Client: The target is a DUF192 domain-containing protein from Halocatena, possibly just one domain of it: MRIVHESGQVLARDVEVADRTSIFGQHPSVMGRRSIPEAYALAVRFDDQQPRTVRTPLVFMSLDVCWVCDGIVEAMTTLRPLVGHGSAVADTVLEFPAGTLDDNGVTTDDRIELRTPV

The starting antibody Fv, with heavy chain (HC) and light chain (LC) each numbered sequentially, is: VH: QVQLVQSGGEVKKPGASVKVSCKASGYTTTLRIVSWVRQAPGQGLEWMGWINAVYSETKYAQKVQGRVSMTIDTHTSTANMELRSLRSDDTAVYYCAKDNPYPQGGQYHAAISVWGQGTTVTVSS VL: DVVMTQSPLSLPVTLGQPASISCRSSQSLLYDDGTNYLSWFQQRPGQSPRRLIYKASKRQSGVPDRFSGSGSGTDFTLKISRVEAEDVGVYYCMQNYQAPHTFGGGTKVEIK

Predicted starting complex, target first:
Amino acid sequence: MRIVHESGQVLARDVEVADRTSIFGQHPSVMGRRSIPEAYALAVRFDDQQPRTVRTPLVFMSLDVCWVCDGIVEAMTTLRPLVGHGSAVADTVLEFPAGTLDDNGVTTDDRIELRTPV
Amino acid sequence: QVQLVQSGGEVKKPGASVKVSCKASGYTTTLRIVSWVRQAPGQGLEWMGWINAVYSETKYAQKVQGRVSMTIDTHTSTANMELRSLRSDDTAVYYCAKDNPYPQGGQYHAAISVWGQGTTVTVSS
Amino acid sequence: DVVMTQSPLSLPVTLGQPASISCRSSQSLLYDDGTNYLSWFQQRPGQSPRRLIYKASKRQSGVPDRFSGSGSGTDFTLKISRVEAEDVGVYYCMQNYQAPHTFGGGTKVEIK
Repeated sequence: MRIVHESGQVLARDVEVADRTSIFGQHPSVMGRRSIPEAYALAVRFDDQQPRTVRTPLVFMSLDVCWVCDGIVEAMTTLRPLVGHGSAVADTVLEFPAGTLDDNGVTTDDRIELRTPV
Repeated sequence: QVQLVQSGGEVKKPGASVKVSCKASGYTTTLRIVSWVRQAPGQGLEWMGWINAVYSETKYAQKVQGRVSMTIDTHTSTANMELRSLRSDDTAVYYCAKDNPYPQGGQYHAAISVWGQGTTVTVSS
Repeated sequence: DVVMTQSPLSLPVTLGQPASISCRSSQSLLYDDGTNYLSWFQQRPGQSPRRLIYKASKRQSGVPDRFSGSGSGTDFTLKISRVEAEDVGVYYCMQNYQAPHTFGGGTKVEIK
């Protein structure tokens, strides 16, 4: 599975998909680590569009976070290690290594797609 | 991409009210946060206020406080701004702008990303 | 309210030459997350504004790379590396550090 921006840029090639976060807004896959690979993303998918809070407890690196509604970037930011928090309405939350969004020219209102390999 | 289409221009007398509508169209998320900005003839941009439908919050610039109301109908993706007790110095082009929240910044850091085409309101006797 | 002061008010430029616009705020726009909440807008004659730069230095998608923003705290600069005829218009800085969001007075860029 890959995450692809409307420009054709591939934002991630190693995508872990989850259907919920923990109770306070972080999935364990990024916790306890000092880094994540450049090609990695965590995609948390939800059944509805509601405010989704992301926090960085036990996350020891900065994360690029993208809140997505119907494939469109609603909000995005870089969260600090340990004490980061952010919230926006989303049906999908994407978490990348810091720099991923900026390096690929991603901004709000851009279209992003999760594609399965053919 | 997202486009904001505003209602047509209006000519009003002093003391009247005006309601400017702003509808999101194209490929877009639901319209949740809108800022209103006006520009008097030959003048700069003046922020009037914003509405955040996610948290049911509004904030108005002091100059228009008490005379302005802003709403969003999220079902129709339509924002409305009503300015009451119009004066000649309310003559301006009125813009709606879609705000995308900064996730850490809340209402104080909301960004203006996409602008409507503007609605000319002329207040004259 | 945060006062935004732009200079110059009018900037006649020769095509192909660089242009630089200054914006100063009455208080720091640097938030404790390391972000400067400062945006730059371009308003071409007869058009609505469009965003060029956000967070002081980030270029909006679709904006040519001849536009760049820099600065931190209270002092910010918008640069056009080589001015083109389509760059004529009025440029505004805006702070979104706190409400009410306030604009600079504008800088009118004209071709000599």

Where does it sit?

Consultant: Mainly on the target's strands around W67, I72 to L79 and H85 to V89, and on the stretch from T107 to R111. HC CDR-H3 supplies much of the contact, with CDR-H1 alongside. Every structure and outcome here is a prediction from modelled complexes, not a measurement.

Client: The first round is HC S113N, at a CDR-H3 serine with no steady target contact. True or false: the variant binds less well than the start.

Consultant: False; it is predicted to bind better, and the substitution stays. N113 makes no steady contact either, so any effect seems indirect. HC P103 trades its backbone hydrogen bond from target S87 to T77, HC G105 bonds to target H85, and LC Y54 meets target T107.

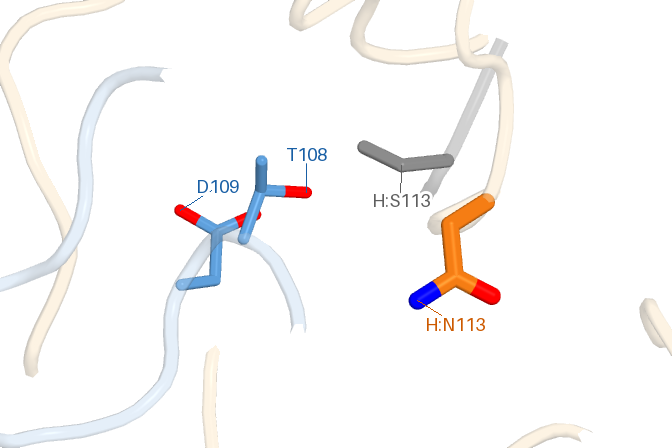
HC S113N near target T108 and D109, with the old side chain gray, the new one orange and target residues blue. Only one of the repeated predictions is pictured each time, with dashes for its possible hydrogen bonds; the description keeps to bonds found in a majority of the models.

Client: Next is HC T29P + R32F + Y108T. In CDR-H1, T29 touches target C69, I72 and E74, while R32 hydrogen-bonds to Q49, pairs with E74 and lies against V89. HC Y108 has no steady contact. Should I expect binding to stay intact or change?

Consultant: Expect a change, much for the worse: no reliable complex emerges. Proline might distort the loop, and both CDR-H1 side chains that bond to target E74 are gone, but the blame cannot be divided.

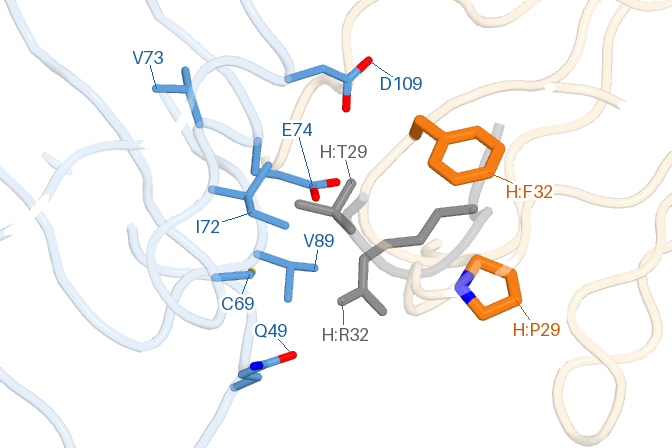
HC T29P + R32F, laid onto the earlier pose, near target Q49, I72, E74 and V89.

Client: HC Y27, in CDR-H1, rests against target R111. Would Y27R compromise the hold?

Consultant: Unlikely; the predicted hold is about the same, so Y27 stays. The arginine keeps the contact with target R111, reaches I72 and forms a salt bridge with E6. At the rim, that pairing may only repay the cost of shedding water.

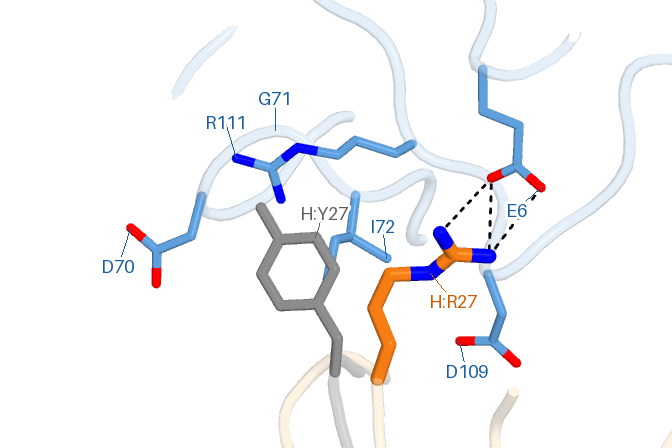
HC Y27R with target E6, I72 and R111.

Client: HC R32S replaces the arginine that spans target Q49, E74 and V89. Is it a stronger binder than the best design so far?

Consultant: No, it is predicted to be weaker. Serine still hydrogen-bonds to target E74, and HC T30 takes over Q49, but position 32 loses its salt bridge and its reach to V89. It is probably too small for this space.

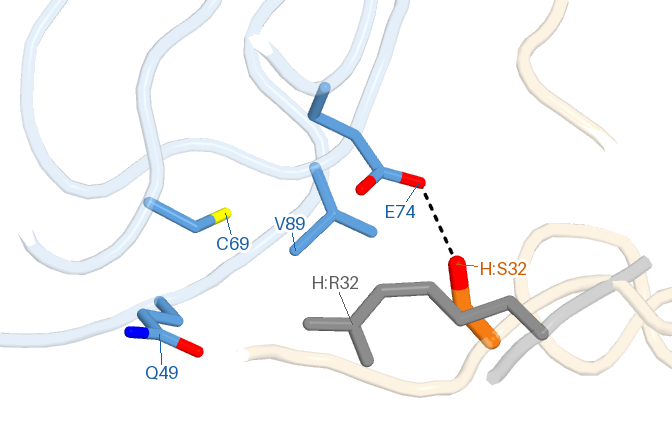
HC R32S with target Q49, C69, E74 and V89.

Client: HC Q104, in CDR-H3, hydrogen-bonds to target T77 and the backbone of T78. True or false: with Q104W, the binder no longer binds as well.

Consultant: True; the prediction is far worse, with no dependable placement on the target. Tryptophan probably cannot reproduce the slender amide's hydrogen bonds, and may crowd the strand.

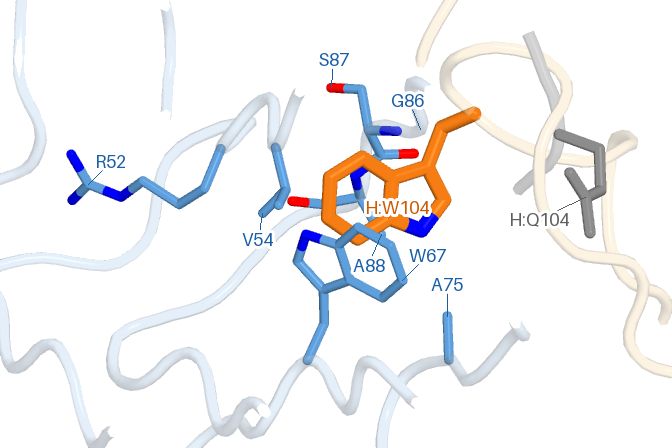
HC Q104W, laid onto the earlier pose, near target W67, A75 and S87.

Client: Now HC K98L + V114T with LC D32R. In CDR-H3, K98 forms a salt bridge with target D109, which V114 only brushes. LC D32, in CDR-L1, grazes target R80. Does binding stay intact?

Consultant: It is predicted to change greatly for the worse, and the model finds no convincing fit. Leucine removes a charge pair and the new arginine could repel target R80, though neither is tested alone here.

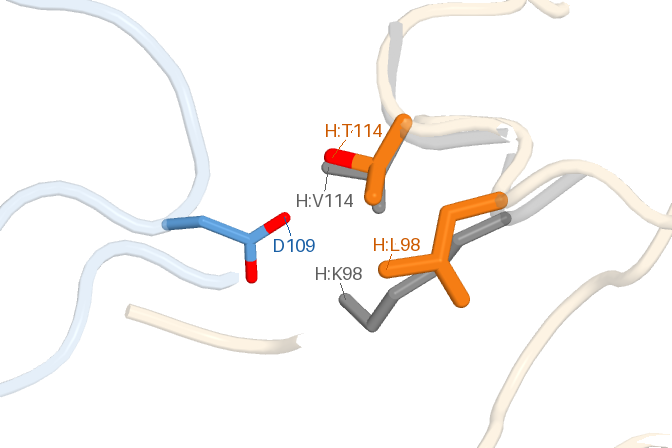
HC K98L + V114T, laid onto the earlier pose, near target D109.

Client: HC P103, in CDR-H3, nestles against target W67, A75, T77, G86 and S87. Would P103N loosen the hold?

Consultant: Yes, severely, by the prediction. Asparagine makes a backbone hydrogen bond with target S87 but loses all that packing. Proline's compact, nonpolar ring probably both fills this patch and stiffens the loop.

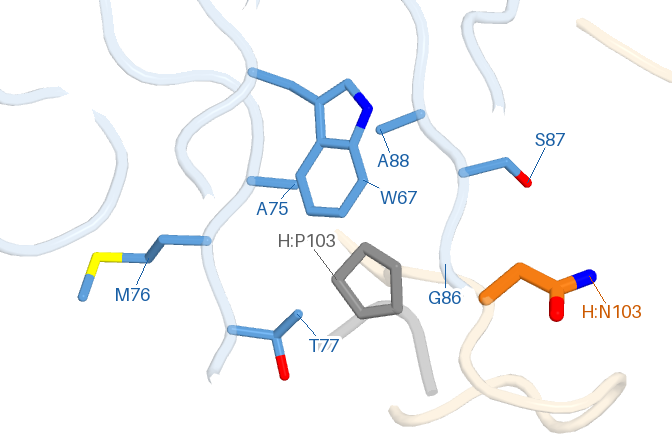
HC P103N with target W67, A75, T77, G86 and S87.

Client: HC N100, also in CDR-H3, hydrogen-bonds to the backbone of target E74 and touches T108. Is N100G stronger?

Consultant: No, it is predicted to be far weaker, without a trustworthy bound structure. Glycine removes the side chain linking those two target segments and probably makes the loop floppier.

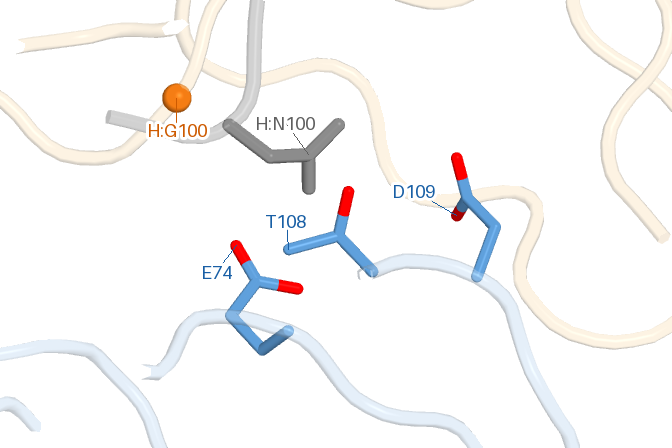
HC N100G, laid onto the earlier pose, near target E74, T108 and D109.

Client: LC D32E lengthens the aspartate that grazes target R80. True or false: binding falls below the best design so far.

Consultant: False; predicted binding is about equal, and D32 remains. Glutamate reaches far enough for a salt bridge with target R80, but such a peripheral pair apparently adds little.

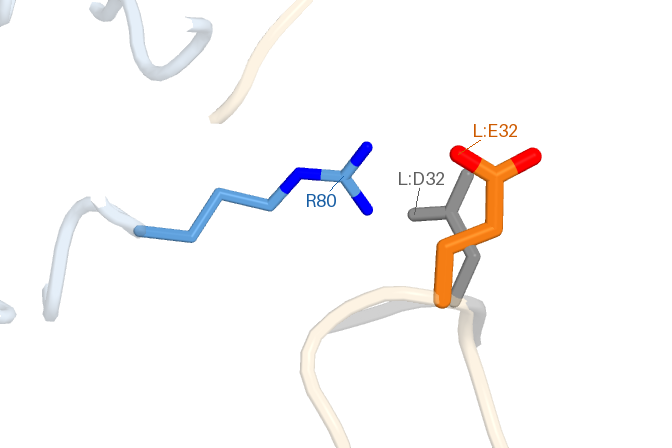
LC D32E with target R80.

Client: Then HC R32F + D99V with LC Y97F. HC R32 still spans target Q49, E74 and V89. Neither HC D99 in CDR-H3 nor LC Y97 in CDR-L3 has a steady contact. Should I expect a change?

Consultant: Yes, a predicted change for the better, and all three carry forward. HC F32 lies against target Q49, C69 and V89, HC V99 skims E74, and LC F97 makes no steady contact. HC T30 picks up target Q49, while HC T29 lets go of I72 and E74. Given the serine result, bulk at HC 32 may matter more than charge, although no single substitution can take the credit. The earlier setback with R32F now points more toward HC T29P or Y108T.

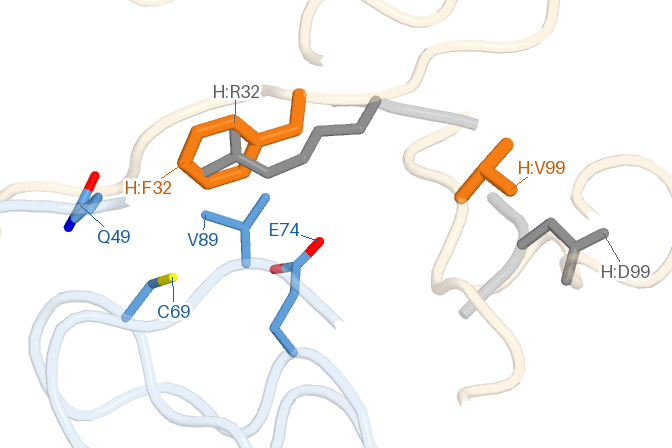
HC R32F + D99V with target Q49, C69, E74 and V89.

Client: HC P101, in CDR-H3, sits against target E74. Would P101Y compromise the hold?

Consultant: Yes, the modelled hold weakens. Tyrosine contacts target A75 and A88 and makes a backbone hydrogen bond with M76, but HC P103 loses its packing against M76 and T77. The new contacts may come at the cost of the loop's fit.

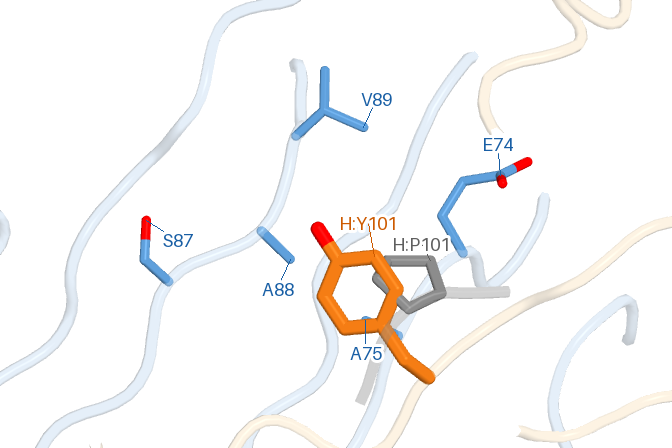
HC P101Y with target E74, A75 and A88.

Client: Consider HC T28I + Y55F + P103G. T28 in CDR-H1 brushes target D70, Y55 in CDR-H2 brushes P51, and P103 covers the patch around W67. Is this variant stronger?

Consultant: No, far weaker in the prediction. I28 has no steady contact and F55 still grazes target P51. G103 keeps only the backbone bond to target S87, and HC Q104 loses its bond to T77. The echo of P103N makes the missing proline the likeliest cause, though it is not isolated here.

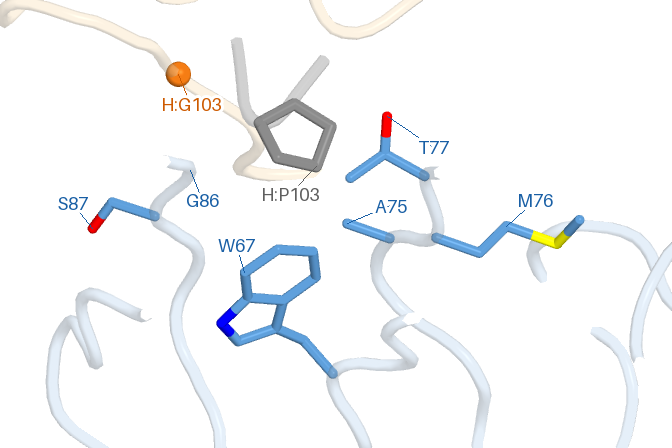
HC P103G with target W67, A75, M76, T77, G86 and S87.

Client: LC Y37, in CDR-L1, has no steady target contact. True or false: with Y37F, the binder binds less well.

Consultant: False; predicted binding improves, and the substitution is kept. F37 makes no steady contact either, and HC P103 even loses touch with target M76. The contacts do not explain this gain.

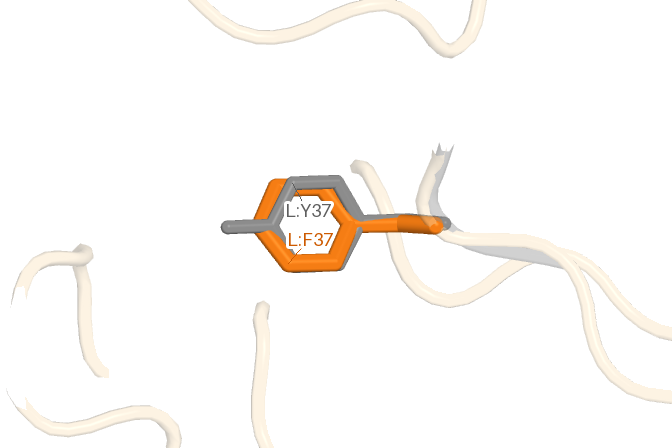
LC Y37F, with no target residue close enough to draw.

Client: In the best design so far, HC N113 now hydrogen-bonds to target D109 and the backbone of T108. Would going back with N113S leave binding intact?

Consultant: No, it is expected to worsen, so asparagine stays. Serine keeps the bond to target D109 but loses T108. The longer amide seems better able to span both.

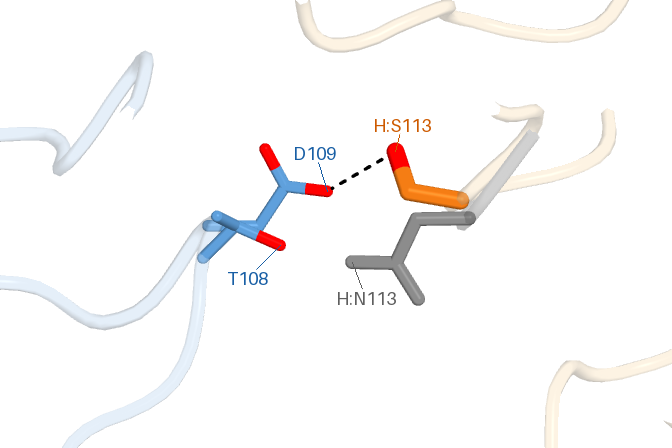
HC N113S with target T108 and D109.

Client: HC K98 now forms salt bridges with both target E74 and D109. Would K98T compromise the hold?

Consultant: Yes, badly; no credible complex is predicted. Threonine is short and neutral, so it cannot bridge the two acids. That also fits the earlier result involving K98L.

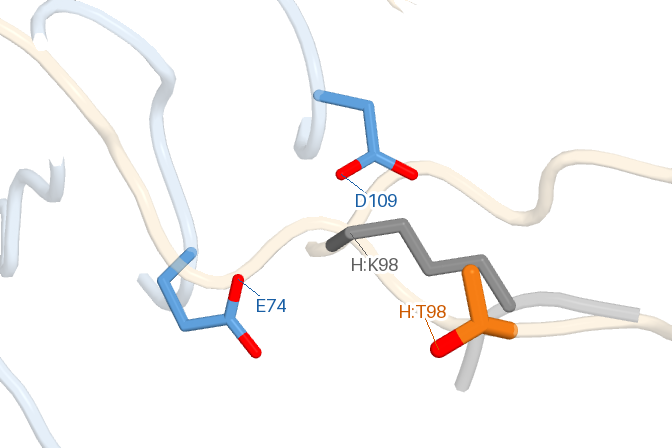
HC K98T, laid onto the earlier pose, near target E74 and D109.

Client: Which design comes out best?

Consultant: The one with HC R32F + D99V + S113N and LC Y37F + Y97F. It is predicted to bind far better than the start, with a confidently modelled interface: VH: QVQLVQSGGEVKKPGASVKVSCKASGYTTTLFIVSWVRQAPGQGLEWMGWINAVYSETKYAQKVQGRVSMTIDTHTSTANMELRSLRSDDTAVYYCAKVNPYPQGGQYHAAINVWGQGTTVTVSS VL: DVVMTQSPLSLPVTLGQPASISCRSSQSLLYDDGTNFLSWFQQRPGQSPRRLIYKASKRQSGVPDRFSGSGSGTDFTLKISRVEAEDVGVYYCMQNFQAPHTFGGGTKVEIK

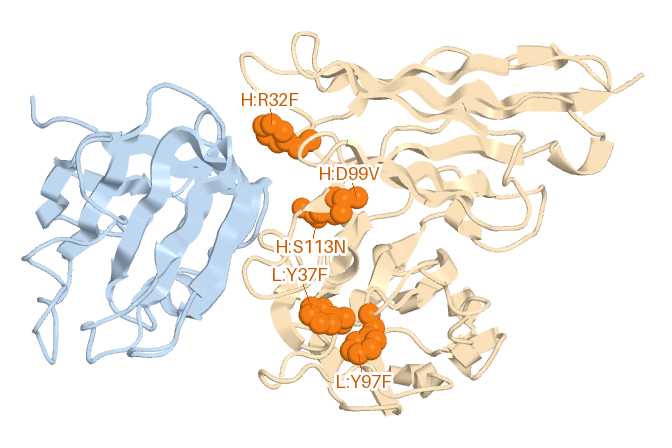
The whole final complex, with the target pale blue, the binder pale orange and side chains that differ from the start as orange spheres.

Client: What does this target want from a binder?

Consultant: The predictions favor a long positive side chain at HC 98 between target E74 and D109. They favor amides at HC 100, 104 and 113, hydrogen-bonding to the target's E74 backbone, T77, and T108 and D109, respectively. Proline suits HC 101 and especially HC 103, against the patch around target W67 and A75. HC 32 appears to need bulk against target V89, with phenylalanine in the best combination. Phenylalanine is also preferred at LC 37, for unclear reasons.

The predictions argue against shortening the side chains at HC 32, 98, 100 or 113, replacing either proline, or forcing a large ring into HC 101 or 104. Extra salt bridges at the rim, to target E6 or R80, bring no clear predicted gain.